# Substitutions in a minibinder against a Drosophila HMG box domain-containing protein

Target, the Drosophila HMG box domain-containing protein: MAKSGYCSNEQLIKLAQKHYKNQLDVVFTPFMMYMEEYLEYLQEHAMDQDYSMDEIVHMARHNWKKFKKFEKVRYKELAELANSQ

Starting minibinder: MDELIEKAVDLSLEAISELPENVKSKFSTTFIRLFSRKLVKEFIKNSSGDIEILVVEVENGKVVALRKDGEYLYLGLDIMASIFNLSDDDDD

Backbone model:
């Protein structure tokens, strides 16, 4: 019969509506602000094509965990600004 | 293949641009395009089946997804945020 895993049209619409609504409620974290900067840095230096998204996230997370509190302040302020809407 | 990727990215940007201003302006267009492209490439790379681009119209907008053999990849800000959805470790 039909392959397992395919959504009906009704299920597809329900999932799409859920994702649309979820986008309206995204809360930005300091790490997300760092990730935006990090990915743009990689692109600027033509390094973004060398890595998968998973690899980029892991490298950024590795760097983030080594940051001291004072190094995270700017990203916390950026996240607060992004969420103040 | 490259044409499919860029089509999906362009559609994703269009769908995101239709979100309310306070939501769509939080990430740069450059970041959204680059992130979307990498997600699409990863989805296609891990796939042996035909890829379909779906634009699903919903009550107040639209959502873009890719479909391959019953697997779905939604291209939206919530998916991007979920990939980064780990708390930082600076809680003391």
């Amino acid at each position: 019969m039909a392959k397992s895993g395919y959504c009906s049209n009704e299920q597809l619409i329900k999932l799409a509506q859920k994702h649309y609504k979820n986008q309206l409620d995204v809360v930005f974290t300091p790490f997300m602000m760092y990730m935006e900067e990090y990915l743009e840095y990689l692109q600027e230096h033509a390094m973004d094509q060398d890595y998968s998204m998973d690899e980029i996230v892991h490298m950024a997370r590795h760097n983030w965990k080594k940051f001291k509190k004072f190094e995270k302040v700017r990203y916390k302020e950026l996240a607060e600004l992004a969420n103040s809407q | 293949m490259d044409e499919l990727i860029e089509k999906a990215v362009d559609l994703s940007l269009e769908a995101i641009s239709e979100l309310p201003e306070n939501v769509k302006s939080k990430f740069s267009t450059t970041f959204i395009r680059l992130f979307s492209r990498k997600l699409v490439k990863e989805f296609i790379k891990n796939s042996s089946g035909d890829i379909e681009i779906l634009v699903v119209e919903v009550e107040n907008g639209k959502v873009v997804a890719l479909r391959k053999d019953g697997e779905y990849l939604y291209l939206g800000l919530d998916i991007m945020a979920s990939i980064f959805n780990l708390s930082d470790d600076d809680d003391d």

Every structure and binding outcome described here was computed, and none was measured experimentally.

## Trial 1: R67Q, D69W and I79F

Together, these substitutions were predicted to destabilize the complex severely relative to the starting design, which remained the running best. Binder R67 had rested against target Y6, with binder D69 grazing the same ring, while binder I79 had packed against target H19. The variant could not be placed reliably on the target, so its contacts offered no explanation.

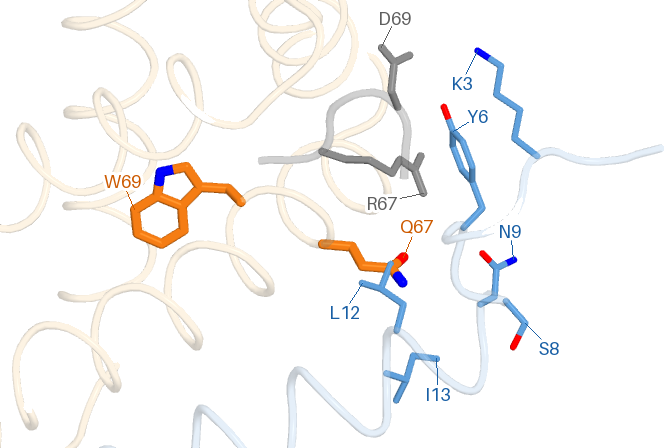
R67Q and D69W are overlaid on the earlier pose near target Y6, N9 and L12, with old side chains in gray, new ones in orange and target residues in blue. Here and below, any dashes link polar atoms that lie close in one sampled model; only those that persist from model to model count as bonds in the text.

## Trial 2: K7R and K41R

This pair left predicted stability essentially unchanged and was not kept. Both substitutions preserved a positive charge at the margins of the interface or beyond: binder position 7 had no lasting target contact, and position 41 only brushed target Q49 with either side chain.

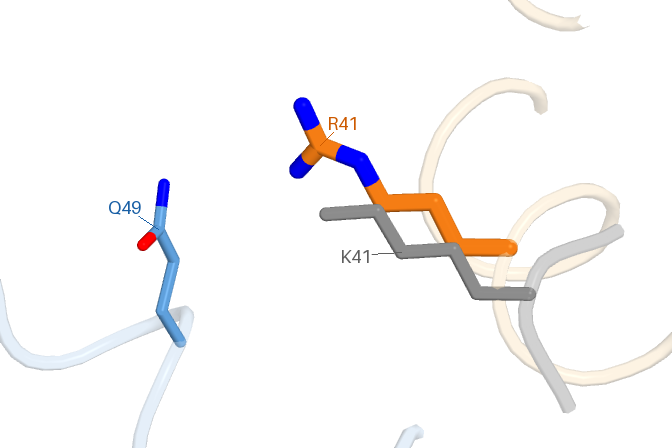
K41R is shown beside target Q49.

## Trial 3: T30S, K38I, Y74F and D91L

These substitutions were computed to be favorable, and the variant became the running best. In the binder's third helix, K38 had hydrogen-bonded to the backbone of target D48 and Y51 and lain against S52, M53 and I56. Isoleucine retained only M53, a suitably nonpolar partner. Binder S30 gained a hydrogen bond to target E40, and binder F74, lacking tyrosine's hydroxyl, added target L12 to its contacts with L15, A16 and H19. Binder L91 made only glancing contact. A better hydrophobic match may have helped, although no substitution was isolated.

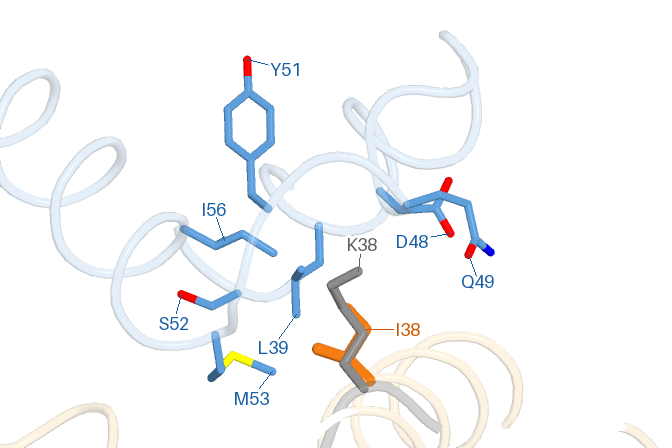
K38I is shown among target D48, Y51, S52, M53 and I56.

## Trial 4: E42D and F84V

The pair was predicted to stabilize the complex and was carried forward. Binder D42, shorter than glutamate, stopped packing against target M53 but kept the hydrogen bond to its backbone and the contact with S52. In the binder's fourth helix, V84 exchanged target V57 for F31, retaining M32, M35 and a backbone hydrogen bond to R61. This nonpolar patch evidently accommodated a smaller side chain, but the contacts did not clearly explain the gain.

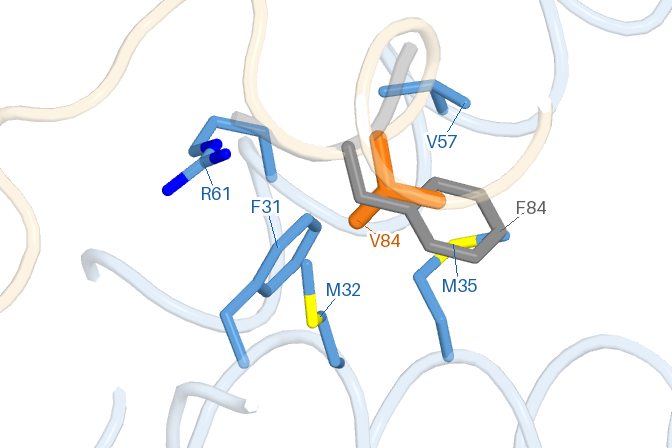
F84V is shown with target F31, M32, M35, V57 and R61.

## Trial 5: L34P and D90E

Computed to be unfavorable, these substitutions were discarded. Binder L34 had packed against target L39, Q43 and D48, whereas proline reached only Q43. Proline lacks the amide hydrogen that a helix needs and may have distorted the third helix; nearby, the backbone of binder S28 lost its hydrogen bond to target E36. Binder E90, in the tail, scarcely met the target.

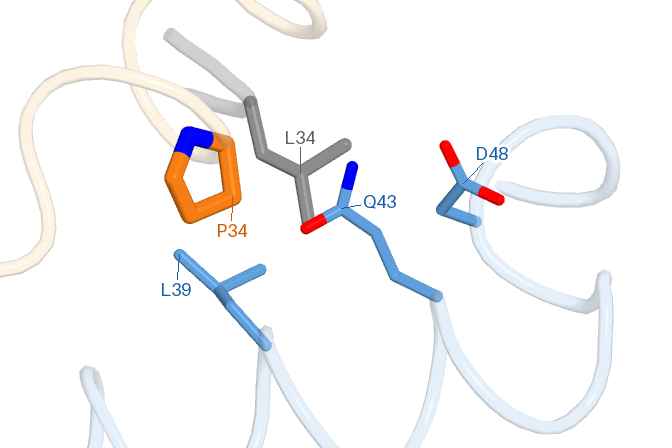
L34P is shown with target L39, Q43 and D48.

## Trial 6: F31W, I38K, F74Q and D90S

This set was predicted to destabilize the complex, and the running best stood. Binder W31 left target L39 for F28 and M32, keeping E36. Binder Q74, on the third strand, held target H19 but lost L15 and A16, nonpolar residues poorly matched to an amide. Binder S90 made no lasting contact. Lysine at binder position 38 recovered its hydrogen bonds to the backbone of target D48 and Y51, so restoring those bonds was not enough to make the set favorable.

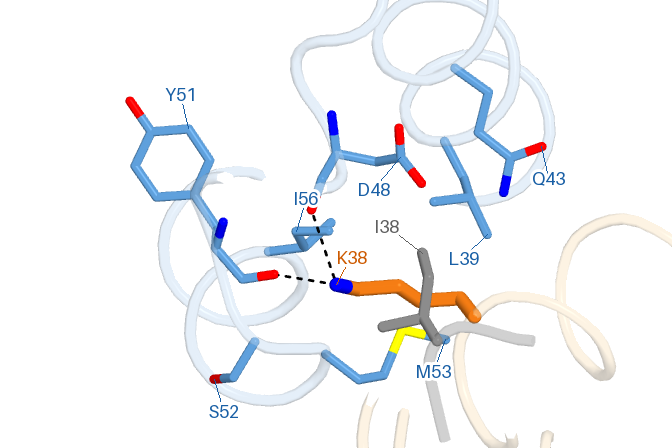
I38K is shown among target L39, D48, Y51, S52, M53 and I56.

## Trial 7: F35L and I79Y

The computed effect was unfavorable, and neither substitution was retained. Binder F35 had bridged target L39 and M53, but the smaller leucine reached only M53. Binder Y79 lost the contact that isoleucine had made with target H19. Either loss could have mattered. Together with trial 1, the result suggested, without proving, that an aromatic ring fitted position 79 poorly.

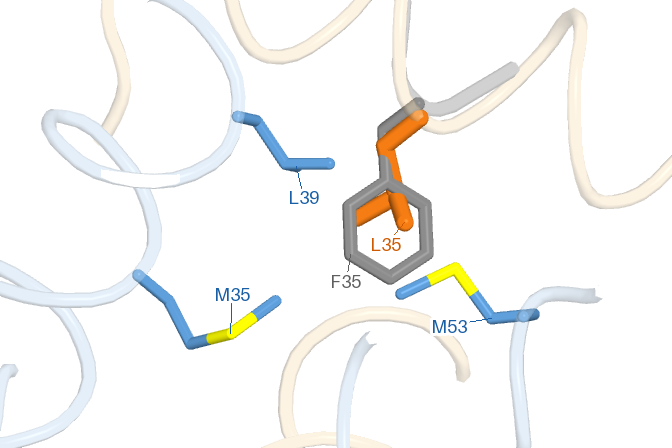
F35L is shown with target M35, L39 and M53.

## Trial 8: F31S and V63I

A less stable complex was predicted for this pair, which was dropped. Serine at binder position 31 still met target E36 but no longer covered L39. On the binder's second strand, I63 added target H19 to valine's contacts with A16 and Y20. Removing the large hydrophobic ring was the likelier cost, though crowding by isoleucine could not be excluded.

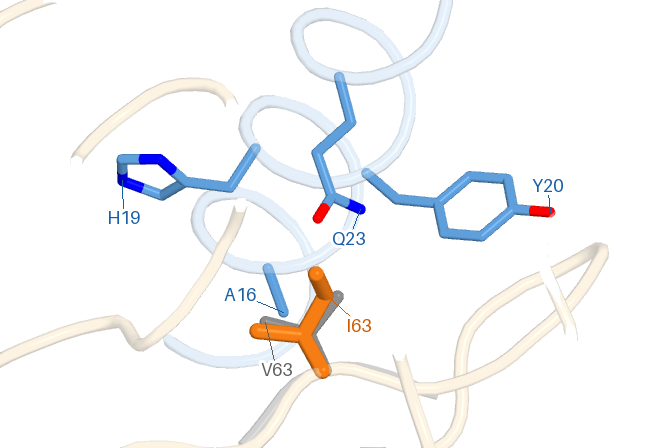
V63I is shown with target A16, H19, Y20 and Q23.

## Trial 9: F31E, V56A and G70L

These substitutions were computed to be strongly unfavorable and were not kept. No dependable pose emerged, so only the earlier structure offered clues. Glutamate at binder position 31 would have faced the like-charged target E36 and nonpolar L39. Alanine would have shrunk the side chain with which binder V56 covered target L12, I13 and A16. Binder G70 lay in a loop skirting target G5 and Y6, where leucine might have strained the backbone.

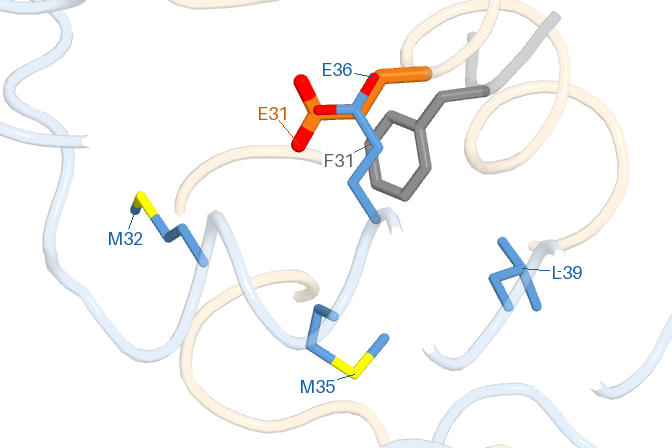
F31E is overlaid on the earlier pose near target M32, M35, E36 and L39.

## Trial 10: N60I, Y72F and F74S

Marked destabilization was predicted, leaving the running best in place. Again the binding geometry was too uncertain to interpret. Previously, binder N60 had contacted target Y20, binder Y72 had hydrogen-bonded to the backbone of target C7, and binder F74 had covered target L15, A16 and H19. Removing the hydroxyl at 72 and the ring at 74 plausibly weakened adjacent contacts, while isoleucine may have suited the loop at 60 poorly.

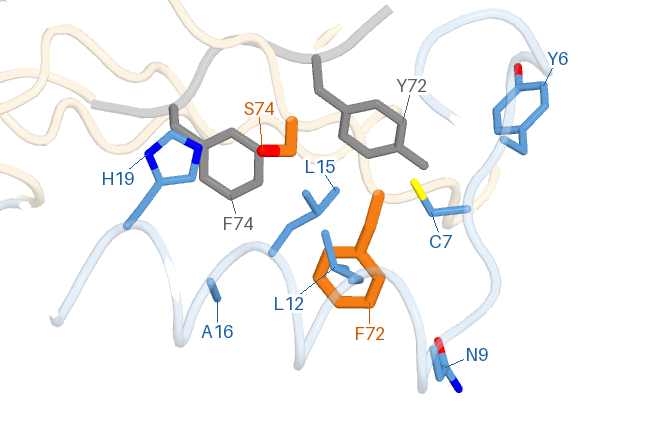
Y72F and F74S are overlaid on the earlier pose near target C7, L12, L15, A16 and H19.

## Trial 11: L34I, S36F and N60G

This combination was predicted to stabilize the complex and became the running best. Binder I34 kept hydrophobic contact with target L39, stayed against Q43, and exchanged D48 for E40. Further along that helix, binder I38 gained target D48 and I56, and binder K41 hydrogen-bonded to target Q49. Binder G60 gave up packing on target Y20 but preserved the backbone hydrogen bond, which needs no side chain. Binder F36 had no persistent target contact. The helix may have seated better, but the credit could not be divided.

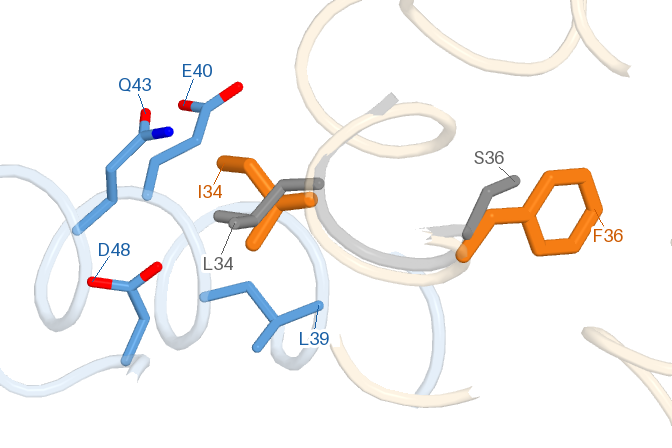
L34I and S36F are shown with target L39, E40, Q43 and D48.

## Trial 12: F27Y, K41R, R67K and D89L

The computed effect was roughly neutral, and the running best was retained. Binder Y27 kept target F28 but lost V26 and M32. Binder R41 hydrogen-bonded to the backbone of target D48 and Y51 instead of to Q49, and binder K67 lost target Y6. Binder L89 made no lasting contact. New interactions, including binder L91 against target H58 and R61, may have offset the losses.

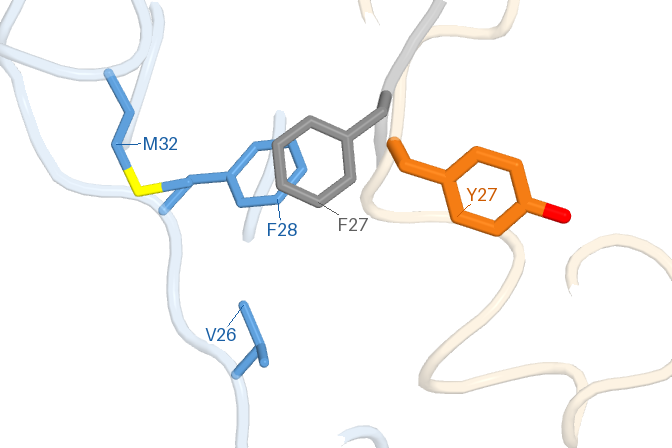
F27Y is shown with target V26, F28 and M32.

## Trial 13: I16P, E57D and F74M

These substitutions were predicted to destabilize the complex greatly and were set aside. The binder shifted on the target. Binder M74 contacted target L12 and A16 but lost L15 and H19, while binder D57, like glutamate, only grazed target I13. Binder I16 had barely reached target Q23, yet proline there may have disrupted the first helix, consistent with binder L19 and V23 losing their target contacts.

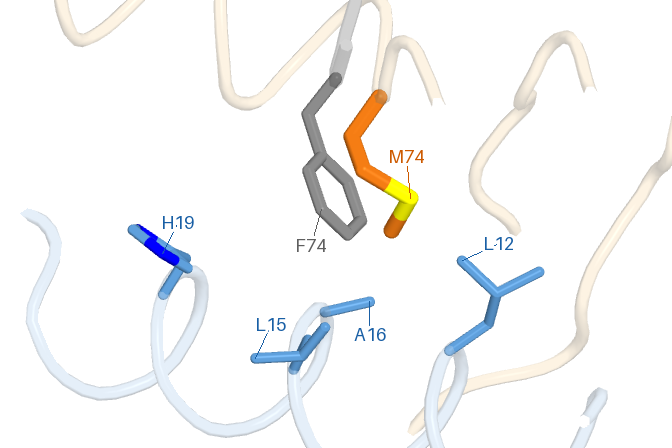
F74M is shown with target L12, L15, A16 and H19.

## Trial 14: I16G, L19I, V23I and F74Y

The set was computed to be unfavorable and was not adopted. Binder I19 and I23 only brushed target Q23, whereas L19 had packed against target Y20 and Q23, and V23 against target L24. Binder G16 lacked steady contact and may have loosened its helix. Restoring tyrosine at binder position 74 lost target L12 and L15, consistent with a hydroxyl being less suited to that nonpolar surface.

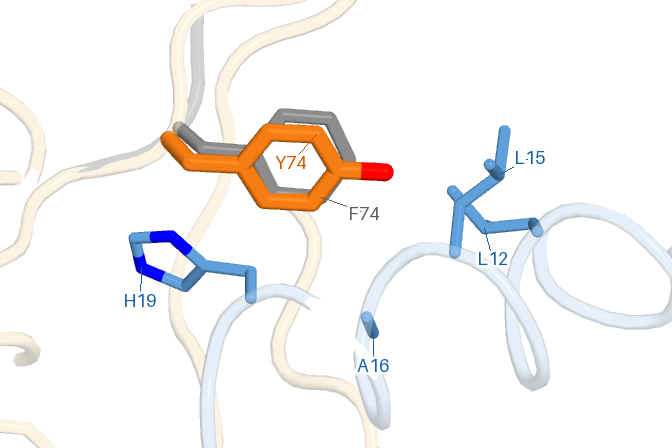
F74Y is shown with target L12, L15, A16 and H19.

## Trial 15: K26V and N85S

A more stable complex was predicted, and this variant became the running best. In the binder's second helix, K26 had packed against target F28 alone, while valine also engaged M33 and A82. Neighboring binder F27 gained target E36. Binder S85 reduced asparagine's contact with target M32 to a light touch. Replacing a charged side chain with a compact hydrophobic one on this nonpolar patch was the likelier benefit, though it was not tested alone.

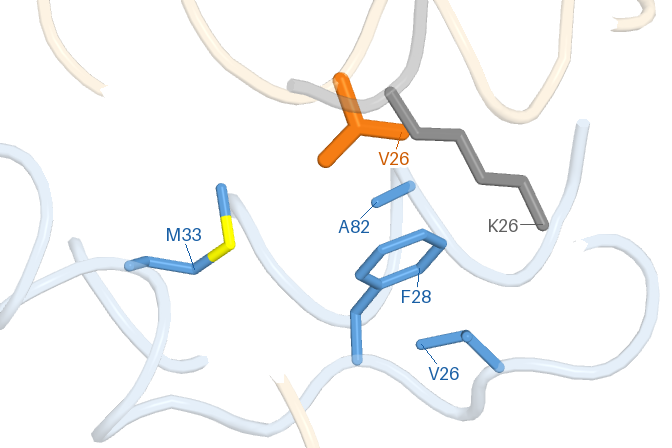
K26V is shown with target V26, F28, M33 and A82.

## Trial 16: S28T and D78M

This pair was computed to be unfavorable, so the running best stood. Binder T28 preserved serine's hydrogen bonds to target E36 and E40. Binder D78 had hydrogen-bonded to target H19 and packed against H19, N22 and Q23, but methionine retained only N22, and binder I79 also lost target H19. The cost probably arose at this polar site, where methionine could not replace the carboxylate's hydrogen bond.

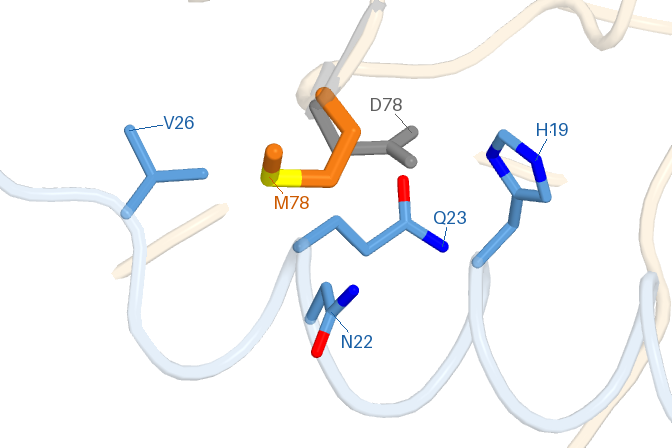
D78M is shown with target H19, N22, Q23 and V26.

## Trial 17: S25F and I83S

The substitutions were predicted to destabilize the complex sharply and were discarded. The contacts did little to explain so large an effect. Binder S25 had only skimmed target Q85, which phenylalanine did not steadily contact. Binder I83 had lightly touched target M53 and V57, and serine only V57. Isoleucine may have supported the binder's own hydrophobic core.

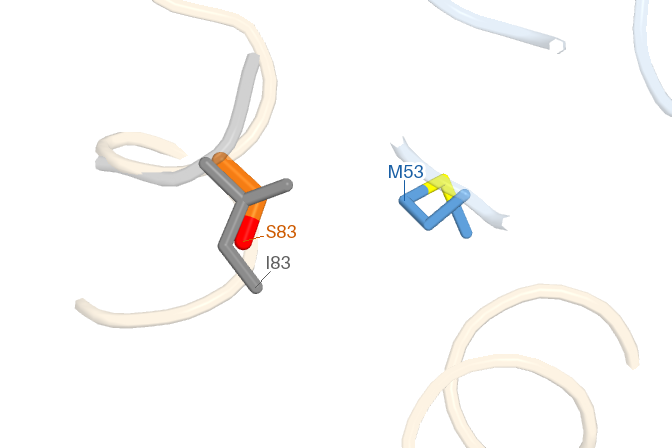
I83S is shown near target M53.

## Trial 18: L19M and F74Q

These substitutions were computed to be unfavorable and were not carried forward. Binder M19 kept target Y20 and Q23 and added L24. As in trial 6, binder Q74 lost target L15 and A16, keeping only H19, and binder D78 also stopped packing against that histidine. The recurring loss pointed to glutamine as the more probable cause.

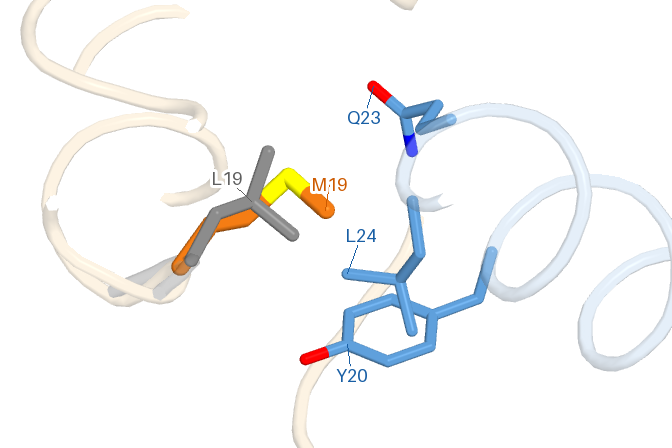
L19M is shown with target Y20, Q23 and L24.

## The final design and the target's preferences

The best design overall came from trial 15 and combined K26V, T30S, L34I, S36F, K38I, E42D, N60G, Y74F, F84V, N85S and D91L. Its interface was modelled with confidence, and its predicted complex was far more stable than that of the starting design.

Final minibinder: MDELIEKAVDLSLEAISELPENVKSVFSTSFIRIFFRILVKDFIKNSSGDIEILVVEVEGGKVVALRKDGEYLFLGLDIMASIVSLSDDDLD

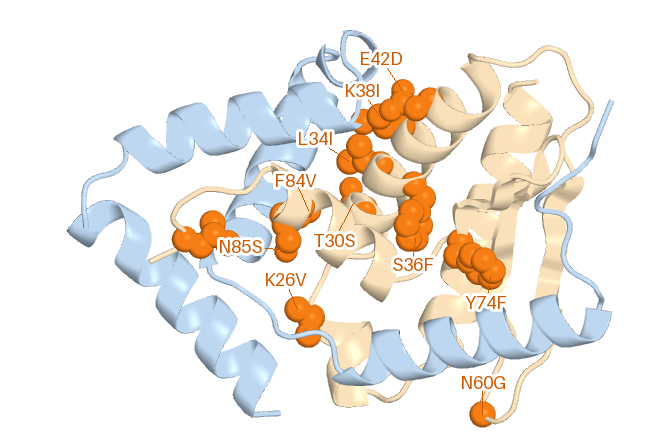
The final complex is shown with the target in pale blue, the binder in pale orange and side chains that differ from the start as orange spheres.

Because substitutions were always made in groups, each positional preference remained an inference. The predictions favored hydrophobic coverage of target L12, L15, A16 and Y20 by binder V56, V58, V63 and F74, with phenylalanine preferred at 74 over every alternative tried. They also favored aromatic F31 and F35 and aliphatic I34 and I38 along target L39 and M53. Compact valines suited binder position 26, against target F28, M33 and A82, and position 84, against target F31 and M35.

Polar groups were favored where they had specific partners: binder S28 with target E36 and E40, binder D78 with target H19, and binder D42 and Y72 with the backbone of target M53 and C7, respectively. Glycine sufficed at binder position 60.

In the binder, the predictions argued against proline or glycine at helical position 16, proline at 34, small or charged residues at 31, polar residues at 74 and aromatic rings at 79. They also favored leaving I83 and the side chains contacting target Y20 and L24 largely intact, since even a lightly contacting residue may have helped hold the interface in shape.